The most distinctive residue of this site is a serine on a target helix, which starts out touching two binder loops and hydrogen-bonding to one of them. The target is an HD domain-containing protein from Desulfitobacterium, and the binder is a 125-residue nanobody. All structures and binding outcomes here are computed, not measured.

Target sequence: MPRVNRILQHRNYEEFTEKNKQAEQKRIYCRHGSDHGLAVARIAYLYLLEKYIEDRDSLPGTGTNKASVRLEESYGLGKESIYAAGILHDIGRWVEYENQEDHALAGARLARPILKDCGFTEAEMEKIVLGISEHRLPPDQTSSILGQALALADDWARDCQSCSSKATCYKYTKAMEDILI

Starting nanobody: EVQLVESGGGLVQPGGSLRLSCAASGFTSYTRATAWFRQAPGKEREGVSGIDIVLERTYYADSVKGRFTISSDNAKNTVYLQMNSLRPEDTAVYYCARGRPGRRGGLSPEDYDYWGKGTLVTVSS

The predicted pose of the binder on its target:
């Protein structure tokens, strides 16, 4: 994924990731480093693949020989767009620490110039930034399938079974201990 | 306890300026779309200006283009309408409206779920 690799090497991505790390130095809950962003990207992609297969198999009159119909053609989302959204979804965390702007909104704003520099089209960028902006919504309140995938993947990427802060975590639910994907 | 509070209305002479503010409170997440609507006595409510803060797009009714400017301060969860070169026909109650999370913006009232009580703008000599 050459465009995703360019994001990981982008000067602003490195800067904002470092600002996130500094802002989270004393955080006792889940931290939001580059390994979290990659986990969210992978889980969101797996979720969308499973959903795509399920949706395709439910279509009347369509045979299983539709293997050439891609996830991208069905949802308008390429693999690079899904991974870009996952690795960028939390880059605005440091902004929330500084001025209390919602990091999903700040992250969507900060992602746009990075995506442009890395060769994403305007149509791809709009889907990516909408997805990032929605990742904190309940999954049934998102307006986009990418936003839904990111919201679910962000929760599923946590290791709540072994978390030492579980008892005081205000995001924790017992369902988050289940490994679903 | 979701609230939208408009302020900045009042009496102004033709050619004057006013700045309306829409402060939101009680929302659990940011709102993608905010718009200003207006209703003059005996007329239908009409869209004036809107903003989509995710896609960074602004919308204007033809009657206000070039005179009104919408803007957002996302950290304060506040949207502004700068109204310049005011005319007597701009006299109306101005309402702020917000959509549900993820709802697209525009100038159609059916796109909005939450409404303020309005602020009166009177343009008269």
């Amino acid at each position: 994924m050459p465009r995703v690799n360019r994001i990981l090497q982008h000067r602003n991505y490195e800067e904002f990731t470092e600002k996130n790390k500094q802002a989270e130095q004393k955080r006792i809950y889940c931290r939001h480093g580059s390994d979290h962003g990659l986990a969210v990207a992978r889980i969101a992609y797996l979720y969308l693949l499973e959903k795509y297969i399920e949706d395709r198999d439910s279509l009347p009159g369509t045979g299983t020989n539709k293997a050439s119909v891609r996830l991208e053609e069905s949802y308008g989302l390429g693999k690079e767009s899904i991974y870009a959204a996952g690795i960028l979804h939390d880059i605005g965390r440091w902004v929330e620490y500084e001025n209390q702007e919602d990091h999903a909104l700040a992250g969507a704003r900060l992602a746009r110039p990075i995506l442009k520099d890395c060769g994403f089209t305007e149509a791809e960028m709009e889907k990516i930034v909408l997805g990032i902006s929605e990742h904190r919504l309940p999954p049934d309140q998102t307006s986009s399938i990418l936003g839904q995938a990111l919201a679910l993947a962000d929760d599923w990427a946590r290791d709540c079974q072994s978390c030492s802060s579980k008892a005081t975590c205000y995001k924790y639910t017992k369902a988050m201990e289940d490994i679903l994907i | 306890e979701v609230q939208l509070v408009e302020s900045g209305g009042g009496l102004v002479q033709p050619g004057g300026s006013l700045r309306l503010s829409c402060a939101a409170s009680g929302f659990t997440s940011y709102t993608r779309a905010t718009a200003w609507f207006r209703q003059a006595p005996g007329k239908e409510r009409e869209g004036v200006s809107g903003i989509d803060i995710v896609l960074e797009r602004t919308y204007y009714a033809d009657s206000v283009k070039g005179r009104f400017t919408i803007s957002s301060d996302n950290a304060k969860n506040t949207v502004y309408l700068q109204m310049n070169s005011l005319r007597p026909e701009d006299t109306a109650v101005y309402y702020c409206a917000r959509g549900r999370p993820g709802r697209r913006g525009g100038l159609s009232p059916e796109d909005y779920d939450y409404w303020g009580k309005g602020t009166l703008v009177t343009v008269s000599s």

Numbering runs sequentially along each chain, not by an antibody scheme. That serine is target Ser133, and its partners are binder Tyr30 in CDR1 and Val54 in CDR2. Each mutant is built on and compared with the best design so far, which I call the reference.

## Mutant 1: S29L and I53F

Predicted status of S29L with I53F: affinity sharply diminished versus the reference. Binder Ser29 in CDR1 only grazes target Leu137, while Ile53 in CDR2 rests against target Leu105. With both enlarged, the nanobody has no reliable placement on the target. Either mutation could be responsible.

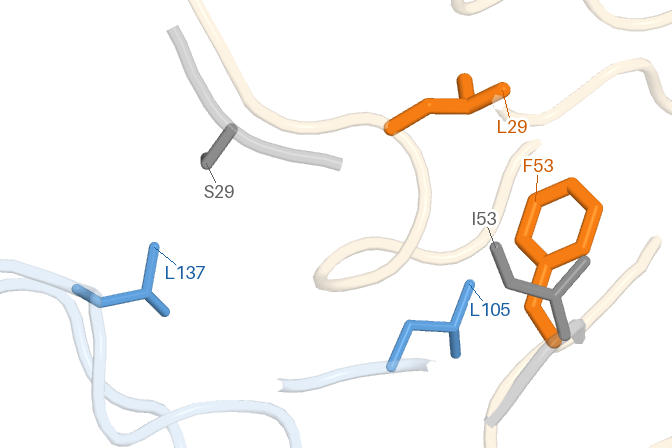
S29L and I53F near target Leu105 and Leu137, with old side chains gray, new ones orange and target residues blue. The close-ups each come from a single predicted structure, whose polar contacts are dashed; only those that persist from model to model count as bonds in the text.

## Mutant 2: L55R

L55R is a large predicted loss for binding. Binder Leu55 in CDR2 lies against target Glu126, so an arginine might seem to offer a salt bridge, but no convincing complex emerges. Binder Arg57 already pairs with that glutamate, and position 55 may be more useful as a nonpolar surface.

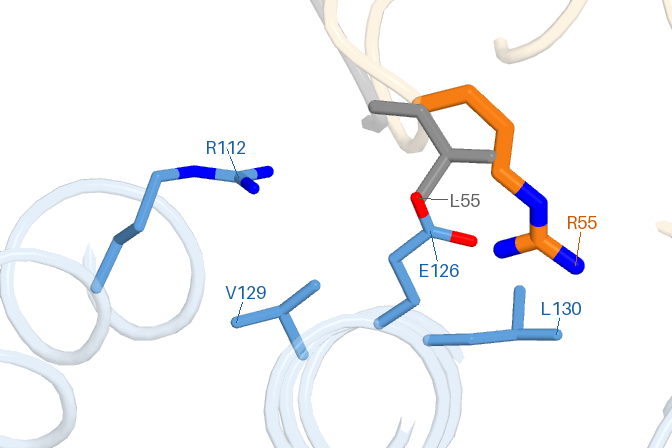
L55R laid onto the reference pose, with target Arg112, Glu126, Val129 and Leu130.

## Mutant 3: S29D

After S29D, the binder is expected to hold the target far more loosely than the reference does. Its binding mode becomes uncertain, and the serine's faint contact with target Leu137 doesn't explain so large an effect.

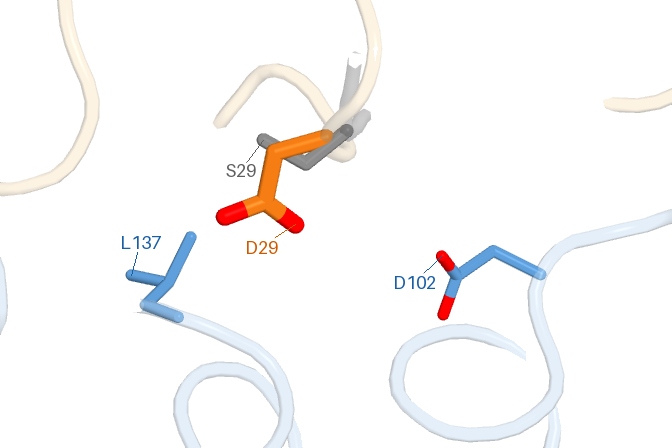
S29D laid onto the reference pose, with target Asp102 and Leu137.

## Mutant 4: V54E

With V54E in place, the binder is predicted to underperform the reference. Binder Val54 sits against target Val129, Leu130 and Ser133, and its backbone hydrogen-bonds to target Arg112. The mutant has no dependable bound structure. Plausibly, a carboxylate pays too much to shed its water beside this largely nonpolar patch.

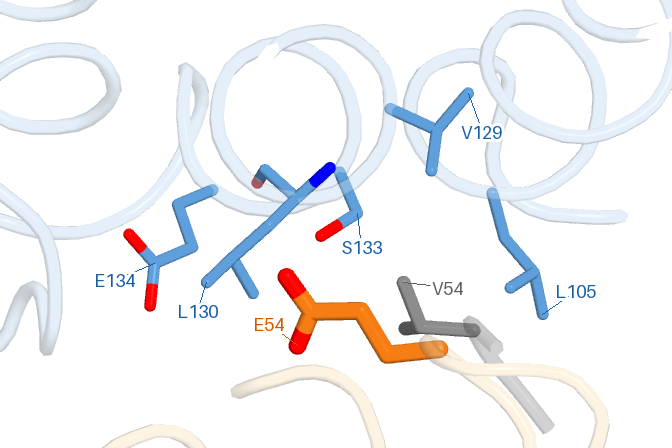
V54E superimposed on the reference pose, near target Val129, Leu130 and Ser133.

## Mutant 5: Y30N

For the Y30N mutant, we'd expect binding to be much weaker than the reference's. Binder Tyr30 lies across target Asp102, Leu105 and Ser133, hydrogen-bonding to that serine's side chain and backbone. Asparagine can also form hydrogen bonds, yet no clear docking arrangement remains, which suggests that the broad ring matters.

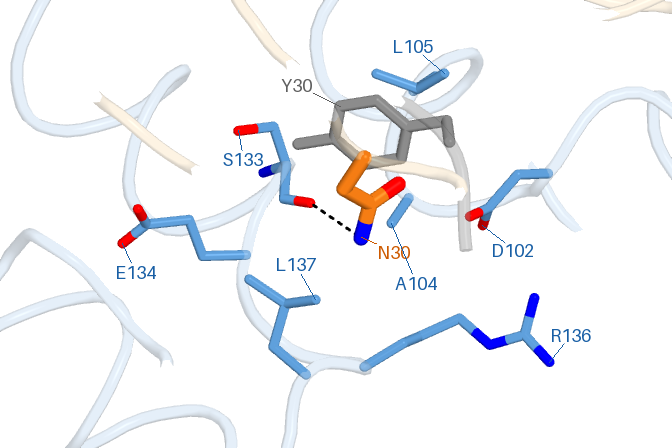
Y30N with nearby target residues, including Asp102, Leu105 and Ser133.

## Mutant 6: S29I and V54E

The status of S29I with V54E is a steep drop in predicted affinity. Binder Ser29 skims target Leu137 and Val54 covers the patch around target Val129, but neither replacement can be placed reliably. V54E alone does less harm, so the isoleucine probably adds a penalty.

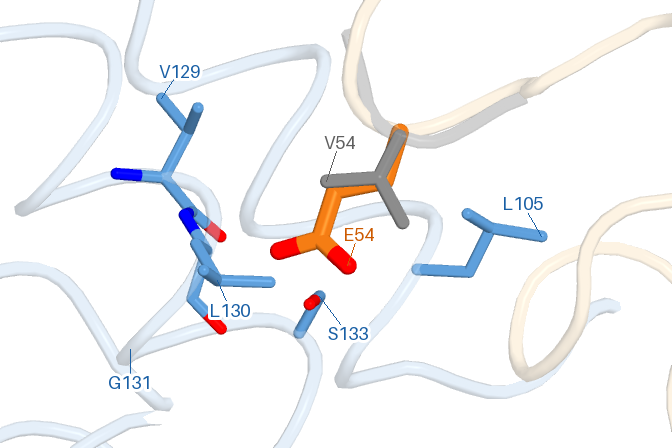
V54E from this mutant laid onto the reference pose, near target Leu105, Val129, Leu130 and Ser133.

## Mutant 7: R32L

R32L is a major loss for modelled binding. Binder Arg32 in CDR1 only brushes target Leu130 and Ser143, yet with leucine there the complex is poorly defined. Those light contacts don't account for the result.

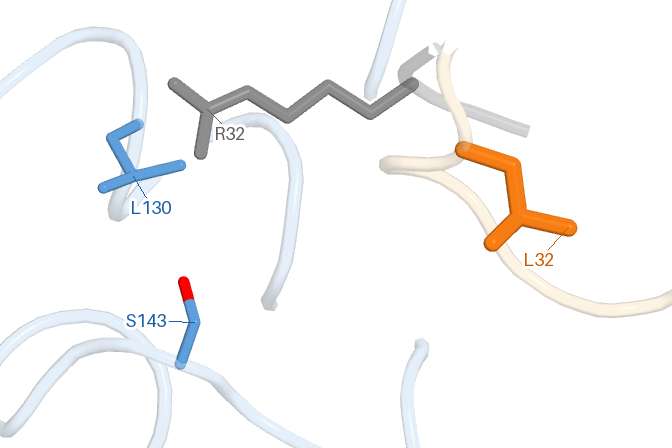
R32L overlaid on the reference pose, with target Leu130 and Ser143.

## Mutant 8: L55T

After L55T, the computed grip on the target is much looser than the reference's, with no trustworthy bound arrangement. Threonine is shorter and more polar than leucine, so it may not supply the surface that binder Leu55 presents to target Glu126.

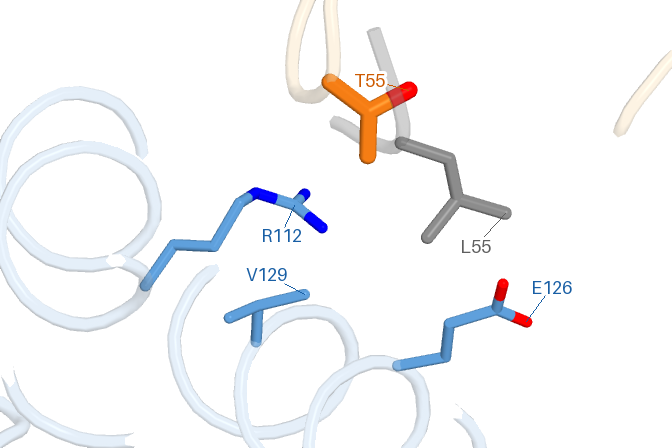
L55T laid onto the reference pose, with target Arg112, Glu126 and Val129.

## Mutant 9: V54R

With V54R in place, predicted binding falls far short of the reference. Valine's fit against target Val129, Leu130 and Ser133 gives way to an unresolved interface. Both charges have now fared poorly here, which points to a preference for a compact, nonpolar side chain.

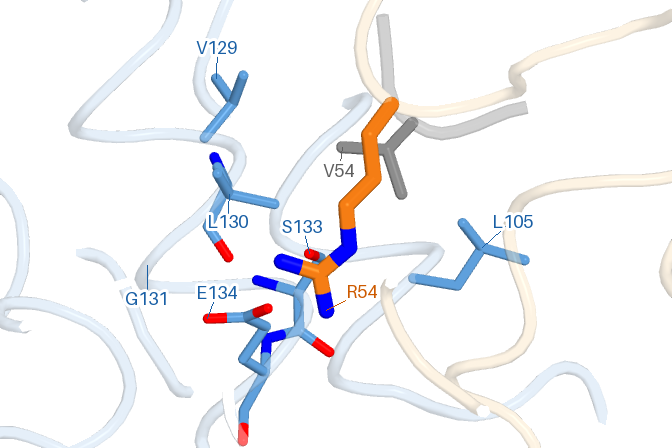
V54R superimposed on the reference pose, near target Val129, Leu130, Ser133 and Glu134.

## Mutant 10: Y30F and R57L

For Y30F with R57L, we'd expect stronger binding than the reference's. Binder Phe30 keeps the ring against target Asp102, Leu105 and Ser133 but gives up tyrosine's hydrogen bonds. In CDR2, Leu57 drops the salt bridge to target Glu126 and finds no lasting partner. Binder Val54 also loses touch with target Leu130.

Those polar interactions appear dispensable, though lost contacts don't explain a gain, and neither mutation can be credited alone. Both go into the new reference.

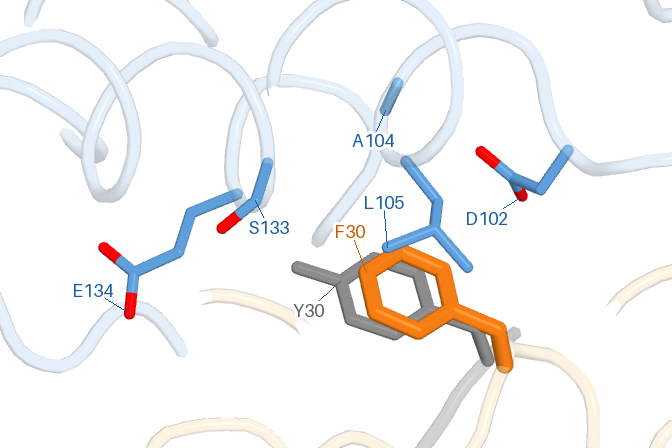
Y30F with target Asp102, Ala104, Leu105, Ser133 and Glu134.

## Mutant 11: L55F

Predicted status of L55F: affinity greatly diminished versus the reference. Phenylalanine keeps the binder position next to target Glu126 nonpolar, but it is larger and flatter than leucine. The model gives no credible complex in this background, so there are no new contacts to explain the loss.

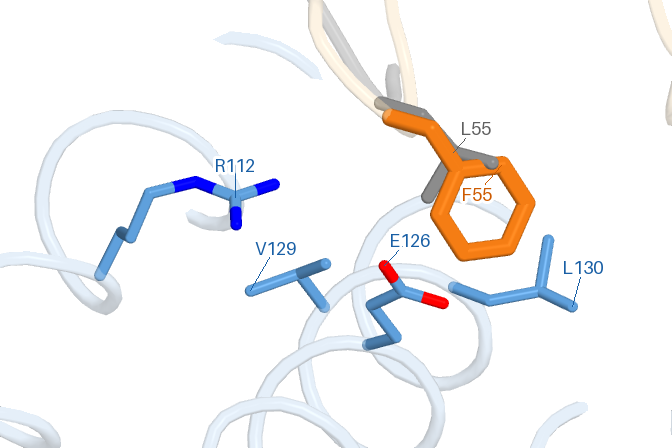
L55F laid onto the reference pose, with target Arg112, Glu126, Val129 and Leu130.

## Mutant 12: R32Q and P101L

R32Q with P101L is a heavy predicted loss for binding. Binder Arg32 lightly touches target Leu130 and Ser143, and Pro101 in CDR3 leans on target Leu137. The mutant's placement is uncertain. Removing proline might loosen the loop, but replacing Arg32 has already been costly by itself, so the blame can't be assigned.

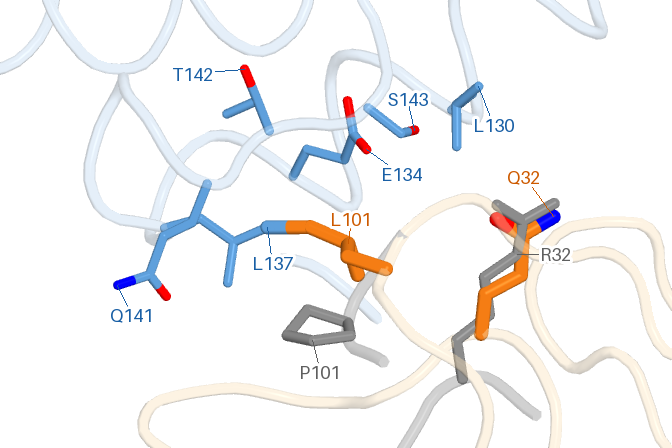
R32Q and P101L near target Leu130, Leu137 and Ser143.

## Mutant 13: R104P

After R104P, the binder is predicted to hold the target more tightly than the reference does. Binder Arg104 in CDR3 only just reaches target Glu126, and proline makes no persistent contact. The contacts therefore offer no explanation, although proline restricts the backbone and might steady the loop. R104P joins Y30F and R57L in the reference.

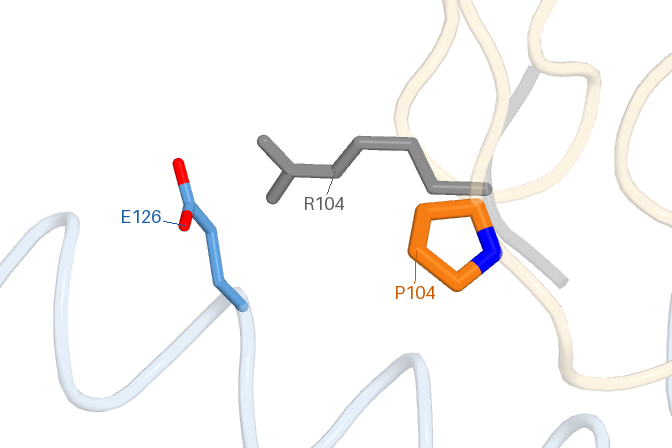
R104P with target Glu126.

## Mutant 14: F30R

With F30R in place, the binder badly underperforms the reference in the prediction. Binder Phe30 now covers target Asp102, Ala104, Leu105 and Ser133. Arginine could in principle pair with the aspartate, but no well-defined complex results. As with Y30N, a polar side chain seems a poor substitute for the ring.

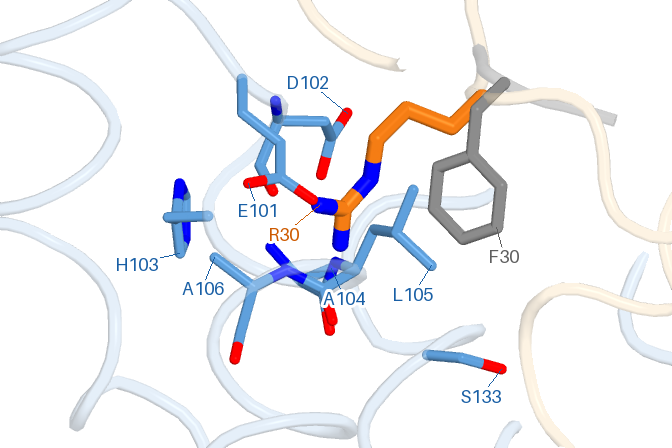
F30R overlaid on the reference pose, near target Asp102, Ala104, Leu105 and Ser133.

## Mutant 15: S29G

For the S29G mutant, we'd expect weaker binding than the reference's. The binder trades a marginal contact with target Leu137 for an equally marginal one with target Asp102, which explains little. Since larger, charged and smaller replacements all appear in weaker mutants, serine may help set the shape of CDR1.

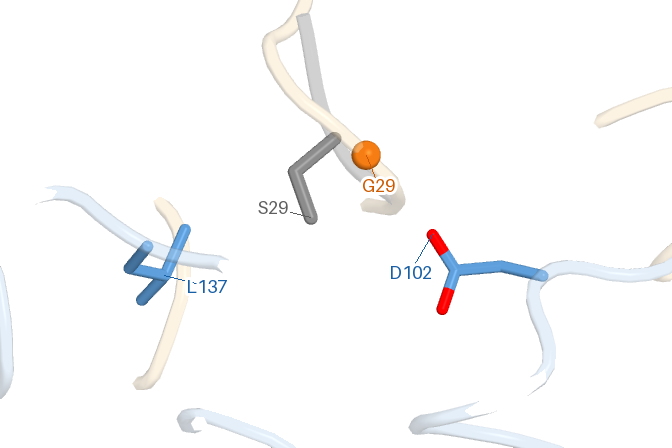
S29G with target Asp102 and Leu137.

## Mutant 16: L55F

Predicted status of L55F, now alongside R104P: affinity improved over the reference. Where binder Leu55 meets only target Glu126, the ring also reaches Val129 and Leu130, plausibly covering more nonpolar surface. Binder Glu56 gains contact with target Arg109, while binder Arg32, Val54 and Ala75 lose theirs with target Leu130, Val129 and Asn99, respectively.

Only R104P separates this sequence from mutant 11, so the effect of L55F seems to depend on CDR3, though the contacts don't show how. The mutation is kept.

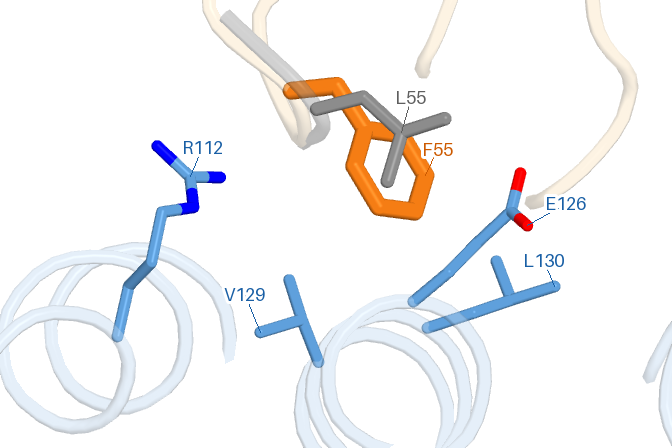
L55F with target Arg112, Glu126, Val129 and Leu130.

## The final design

The best design overall carries Y30F, L55F, R57L and R104P. Its predicted binding is far better than the starting nanobody's, with moderate confidence in the modelled interface.

Final sequence: EVQLVESGGGLVQPGGSLRLSCAASGFTSFTRATAWFRQAPGKEREGVSGIDIVFELTYYADSVKGRFTISSDNAKNTVYLQMNSLRPEDTAVYYCARGRPGRPGGLSPEDYDYWGKGTLVTVSS

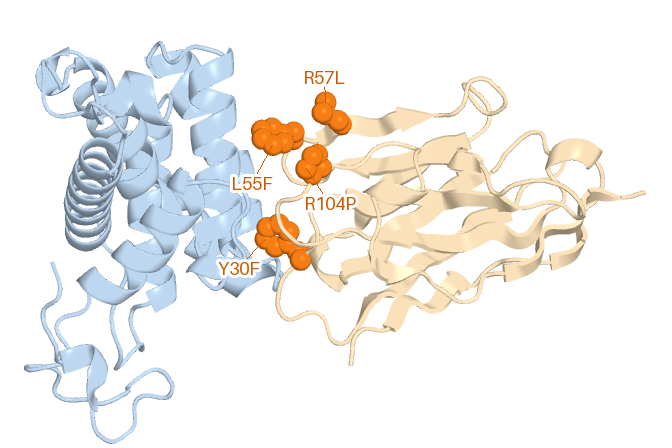
The whole final complex, with the target pale blue, the binder pale orange and the side chains changed from the start as orange spheres.

## What this target wants

The predictions favor nonpolar side chains against the target's helices. That means an aromatic ring at binder position 30 over target Asp102, Leu105 and Ser133, a compact valine at 54 against Ser133, and a sizeable hydrophobic residue at 55 by Glu126. Phenylalanine there extends to target Val129 and Leu130, but is favored only with binder Pro104 present.

Around that core, binder Ile53 and framework Asn74 meet target Leu105, with Asn74 also hydrogen-bonding to target Glu101, and binder Glu56 lies against target Arg109. In CDR3, Pro101 rests on target Leu137 and the Gly102 backbone hydrogen-bonds to target Ser143. None of these is mutated alone, so their individual importance is unknown.

The predictions disfavor charge at binder position 54, polar replacements for the ring at 30, and arginine or threonine at 55, even with an acidic target residue nearby. They also favor leaving binder Ser29 and Arg32 alone, however little those two touch the target.